Side-chain changes in a minibinder against a chalcone isomerase domain-containing protein

The starting design is a 71-residue minibinder directed at a chalcone isomerase domain-containing protein from Gammaproteobacteria.

Target sequence: MYKWFCLCFLLISSTVLASPIRDLSKVGTGEMSYLFWTIYEAEYYSGQHAITGEPDKNRQALKIEYLKSIESKALIQATIEQWQHLNYDANDIEQWAASLENLWPNVEPGNTLTLLLEEDGRSEFYFNNELIGTIRSESFGTAFLSIWLSEKTSEPELRRQLLGLNR

Starting binder sequence: DDDSSSYYSSRERRALIRQAQMQLEKAEKRGNEEAKEKAESMLEALLNDPKISAFAFSFLEQMLRELEEQQ

Predicted complex (target, then binder):
């Protein structure tokens, strides 16, 4: 009397939520504060050239861990204000913001929202390490990262921290 | 410019100021020093910057709701 093993052996449960940016190198980390609250902690990542070890900005990521609950509407409005501060074109801002309105959730303490800018110019957003959407506009990712990384950022100390420029 | 800050009206700003004042008074009557410091800071931010950013306004609105629930 034979007992045959189940042939459905091949499907391994995909319960592992690997970091989408594990292959990138952390460049710096910083905090965004308002009054006496820390609003979020941020980490900036880039690729490295395999031979030289120098930063390779073909792939970049910004990971934000929130320490306060924030509604998605407020997050999007803050992003619009930062793009306006940096003098981006109003039509571009409108299109970029529209992409976020159906994408970004409300956040709670401990939640992470990560942008990954890929080599082909597309942006991927991850919420708690799960892909929640892709924005294919080649200008979006650079414009989004510039909110923190531009010399004209509204938060120059956070910029220095993210770029690893503090001594 | 006002176009970039149209997220909230002058009426809404004044209402938030009154809310912060209310929480400050409640905290003082109850001797809640932590709540007092929070309410004072929020009230000062609102009073000292009439063109506070829409994000900061929304954040203060949320923090005052949380303080209300805790007191």

The binder's second helix lies against Leu35, Phe36 and Trp37 of the target. Its third helix spans a wider surface, from the target's Tyr34, Trp37 and Ile39, across the loop bearing Ile70, to the helix bearing Gln77, Ala78 and Glu81. All structures here are computed, as is every verdict on whether binding improves, declines or holds; none is measured. Mutations are made in the binder, and each variant is compared with the baseline, the best design so far.

1. L60F is predicted to be very harmful. The binder's Leu60 rests against the target's Tyr34, but with phenylalanine there the complex cannot be modelled reliably. A larger, rigid ring may not fit the space.

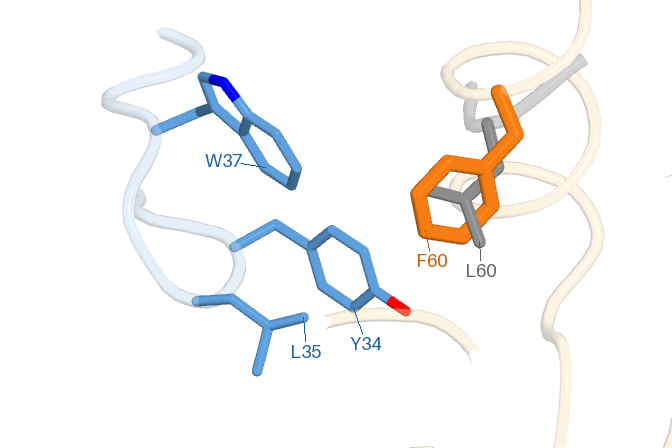
L60F beside target Tyr34, Leu35 and Trp37, with the old side chain gray, the new one orange and target residues blue. Here and below, any dashes link polar atoms that lie close in one sampled model; only those that persist from model to model count as bonds in the text.

2. The variant with S41A, A54P and F59L is expected to be a weaker binder. Ala41 still meets the target's Phe36, but Pro54 loses the backbone hydrogen bond to target Glu81. Leu59 keeps target Tyr34 and Ile39 while trading Trp37 and Lys68 for Ile70. No single mutation can be assigned the blame.

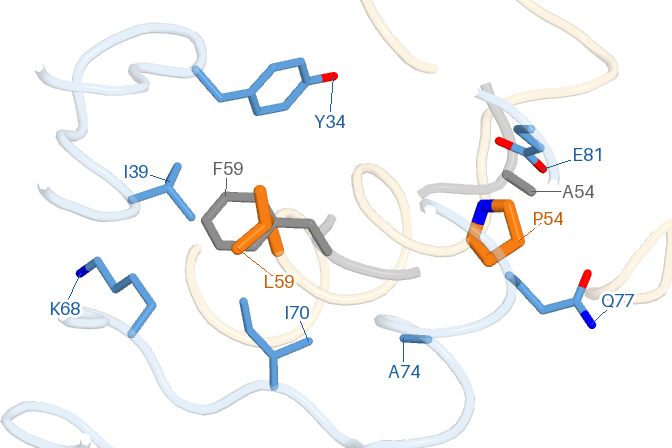
F59L and A54P with target Tyr34, Ile39, Ile70, Gln77 and Glu81.

3. Together, S4Y, A45Y and F59Y are predicted to be severely harmful. Originally Ser4 grazes the target, Ala45 sits against its Leu35, and Phe59 covers its Tyr34, Trp37, Ile39 and Lys68. With all three enlarged to tyrosine, no dependable binding arrangement emerges.

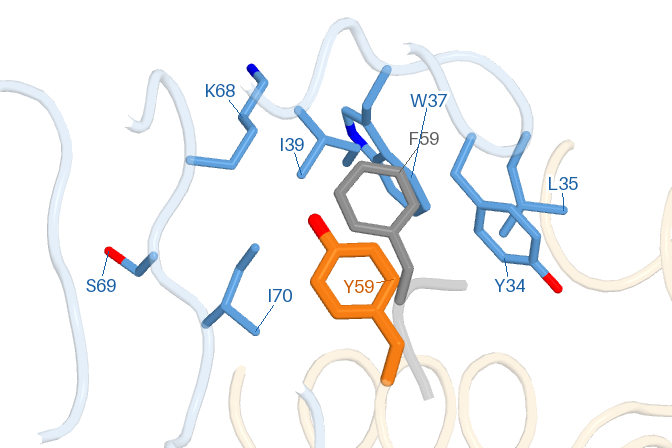
F59Y among target Tyr34, Trp37, Ile39 and Lys68.

4. Combining A45E, S53Y and E66W gives what is expected to be a much weaker binder, whose placement is uncertain. A charge now replaces the alanine beside target Leu35, and large rings replace residues that only brush target Glu81 and Lys68. Any of these could be responsible.

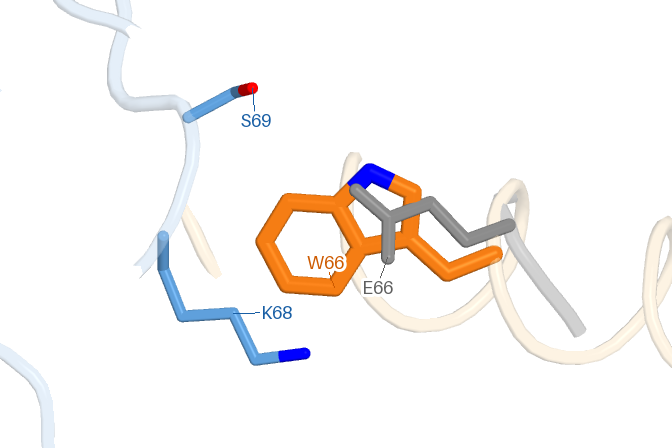
E66W near target Lys68 and Ser69, with the variant laid onto the baseline's pose.

5. L60M is predicted to be harmful. Methionine retains the contact with target Tyr34, so the contacts alone do not explain the decline. Since phenylalanine also fares badly, leucine's compact, branched shape may matter more than hydrophobicity alone.

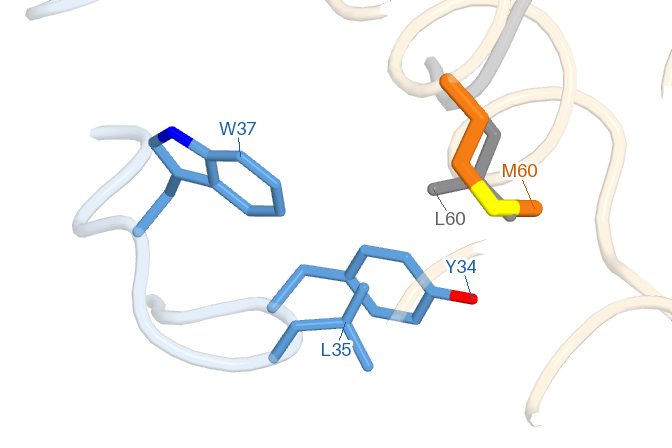
L60M with target Tyr34, Leu35 and Trp37.

6. With F59Y alone, a far weaker binder is expected, and no convincing complex forms in the model. The only addition is a hydroxyl, which probably crowds the largely nonpolar patch around target Trp37 and Ile39 or lacks a hydrogen-bond partner there. This mutation could by itself account for variant 3.

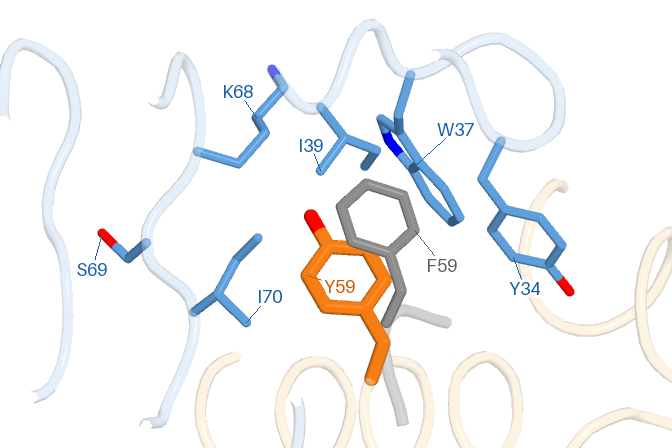
F59Y beside target Tyr34, Trp37, Ile39 and Ile70.

7. M42Q is predicted to be strongly harmful. The binder's Met42 lies against target Trp37, whereas the glutamine variant has no trustworthy position on the target. The side chains are similar in length, suggesting that a polar amide is a poor replacement for methionine on this aromatic surface.

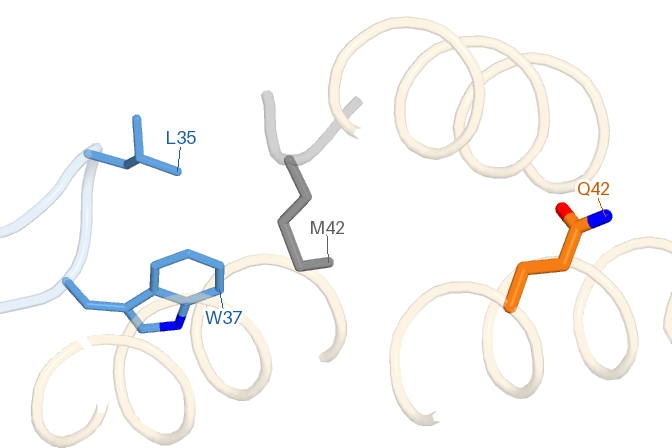
M42Q near target Leu35 and Trp37, with the variant superimposed on the baseline's pose.

8. E37Q is predicted to be harmless, leaving binding about the same. Both side chains only skim target Phe36, so this peripheral charge seems to matter little. The starting design remains the baseline.

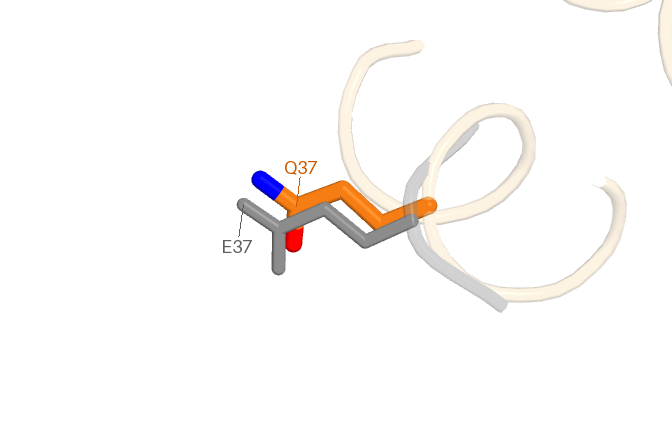
E37Q, with no target residue close enough to be drawn.

9. A56R is expected to make a stronger binder and becomes the baseline. Arginine keeps alanine's contact with target Tyr34 and offers a longer side chain to lay against the ring. Elsewhere, binder Phe55 reaches target Ala74, and binder Glu66 forms a salt bridge with target Lys68. The benefit may therefore be partly indirect.

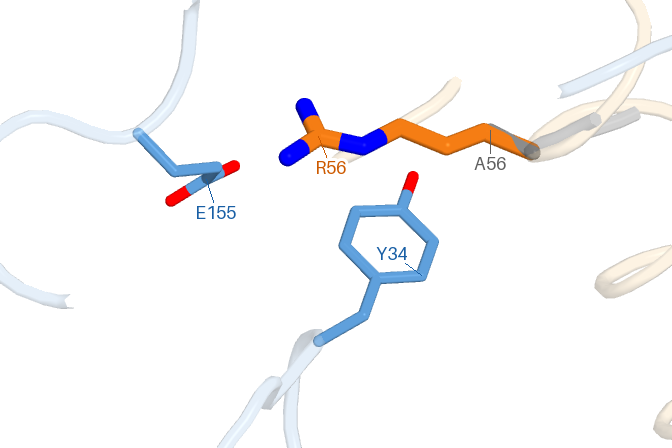
A56R with target Tyr34 and Glu155.

10. The combination of A45P, A54D and F55Y is predicted to be very harmful, and its binding arrangement is unresolved. Proline may disturb the binder's second helix, aspartate brings negative charge near target Glu81, and tyrosine adds a hydroxyl where Phe55 meets the target's nonpolar Ile70, Ala74 and Ala78. These possible causes cannot be separated.

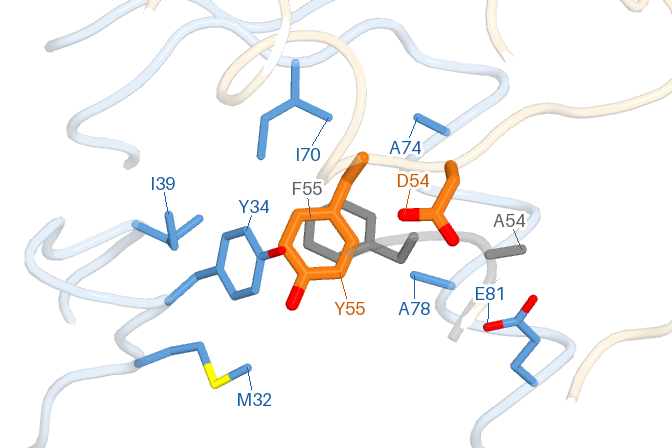
F55Y and A54D near target Ile70, Ala74, Ala78 and Glu81.

11. F59E is expected to yield a much weaker binder. Phenylalanine's contacts with target Tyr34, Trp37, Ile39 and Lys68 give way to a complex that cannot be placed with confidence. Even with that lysine nearby, burying a carboxylate is probably costly. As with tyrosine, the site appears to resist polar groups.

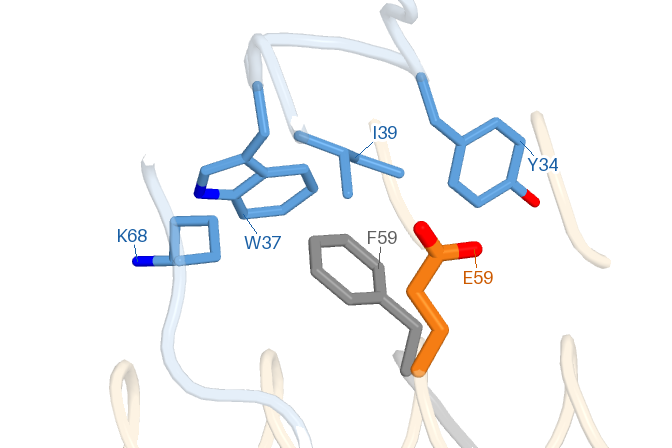
F59E among target Tyr34, Trp37, Ile39 and Lys68, with the variant overlaid on the baseline's pose.

12. S58Y is predicted to be helpful and joins A56R in the baseline. Serine scarcely reaches target Ala74, but tyrosine lies against both Ala74 and Ile70 and hydrogen-bonds to the backbone of target Glu71. Its ring apparently fills unused space while its hydroxyl finds a partner. Neighboring contacts also shift: binder Met42 moves from target Trp37 to Phe36, and binder Gln62 now meets Trp37.

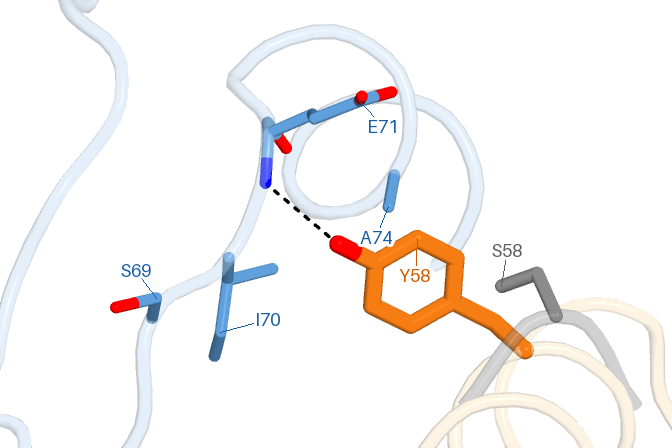
S58Y with target Ser69, Ile70, Glu71 and Ala74.

13. For M42V, the prediction is a far weaker binder. Methionine rests on target Phe36, whereas valine merely brushes Trp37, and binder Lys38, Gln62 and Met63 each lose a contact with the target's aromatic residues. Taken with M42Q, this suggests that the position needs both reach and nonpolar character.

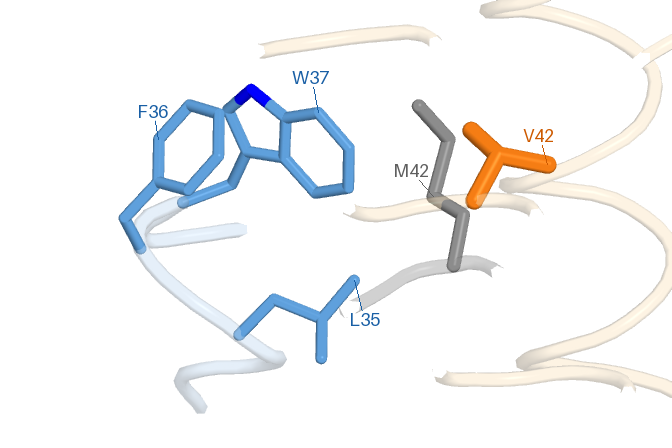
M42V beside target Leu35, Phe36 and Trp37.

14. E66F is predicted to be harmful. In the current baseline Glu66 touches target Trp37, but phenylalanine finds no lasting partner. Binder Met42 and Met63 also lose target Phe36, although some contacts form elsewhere. The new ring seems to rearrange the interface without adding to it.

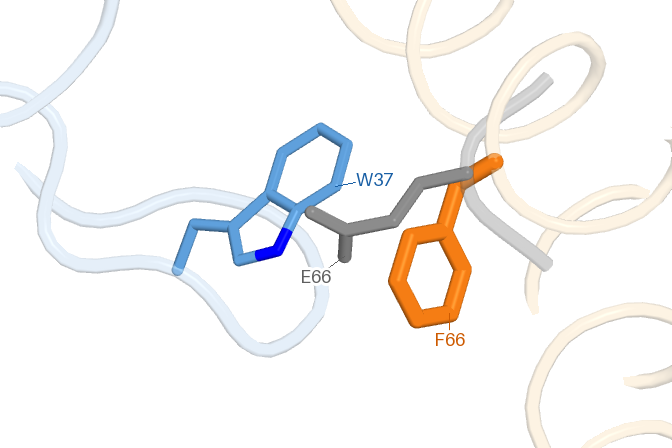
E66F near target Trp37.

15. A weaker binder is also expected from F55A. Alanine still touches target Ala78, and its backbone makes a hydrogen bond to target Glu81, so lost partners do not explain the result. A methyl group presumably buries less surface against the target's helix than a phenyl ring does.

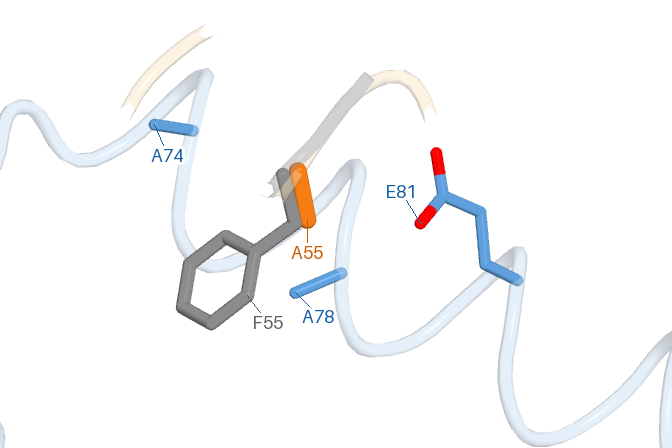
F55A with target Ala74, Ala78 and Glu81.

16. S9T, K38Q and F59L together are predicted to be helpful, and all are carried forward. Thr9 has no stable target contact, and Gln38 meets target Phe36 as lysine did. Leu59 keeps target Ile39 and exchanges Trp37 and Ile70 for Tyr34, while binder Phe55 regains a backbone hydrogen bond to target Glu81. F59L also appears in the unfavorable variant 2 and is never tested alone, so leucine can be accommodated but cannot be credited with the gain.

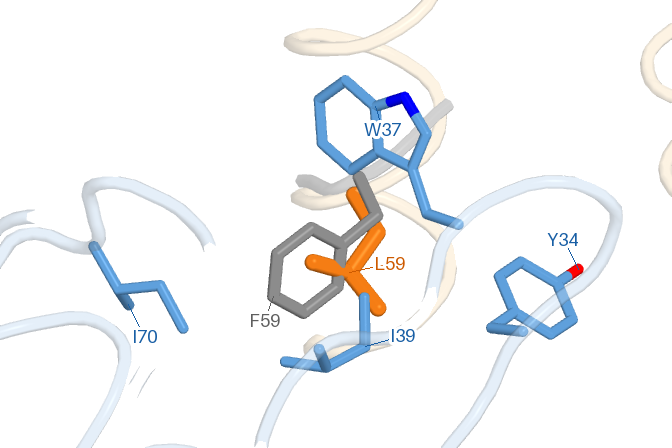
F59L among target Tyr34, Trp37, Ile39 and Ile70.

Variant 16 is the best design overall, carrying S9T, K38Q, A56R, S58Y and F59L. It is expected to be a far stronger binder than the starting design, and its interface is modelled with confidence.

Final binder sequence: DDDSSSYYTSRERRALIRQAQMQLEKAEKRGNEEAKEQAESMLEALLNDPKISAFRFYLLEQMLRELEEQQ

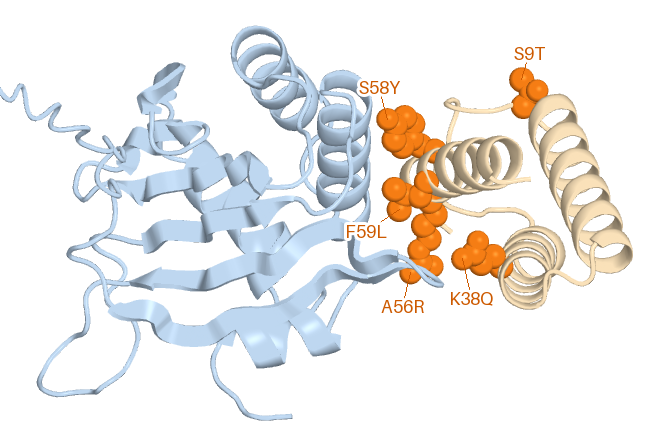
The final complex, with the target pale blue, the binder pale orange and side chains that differ from the start shown as orange spheres.

The predictions favor a binder whose third helix carries most of the interface through closely fitted nonpolar side chains. They support phenylalanine at 55 against target Ile70 and Ala78, leucine or phenylalanine at 59 against Tyr34 and Ile39, and leucine at 60 against Tyr34. Binder Met63 spans target Tyr34 through Trp37, though no variant tests it. From the second helix, position 42 is best served by the long, nonpolar methionine beside target Phe36.

Polar groups are favored where they have partners. Binder Tyr58 bonds to the backbone of target Glu71, and Arg56 lies on target Tyr34 and, in the final model, forms a salt bridge with target Glu155. The backbone at binder positions 54 and 55 bonds to target Glu81. The predictions argue against a hydroxyl or negative charge at 59, a shorter or polar residue at 42, alanine at 55, phenylalanine or methionine at 60, and phenylalanine at 66.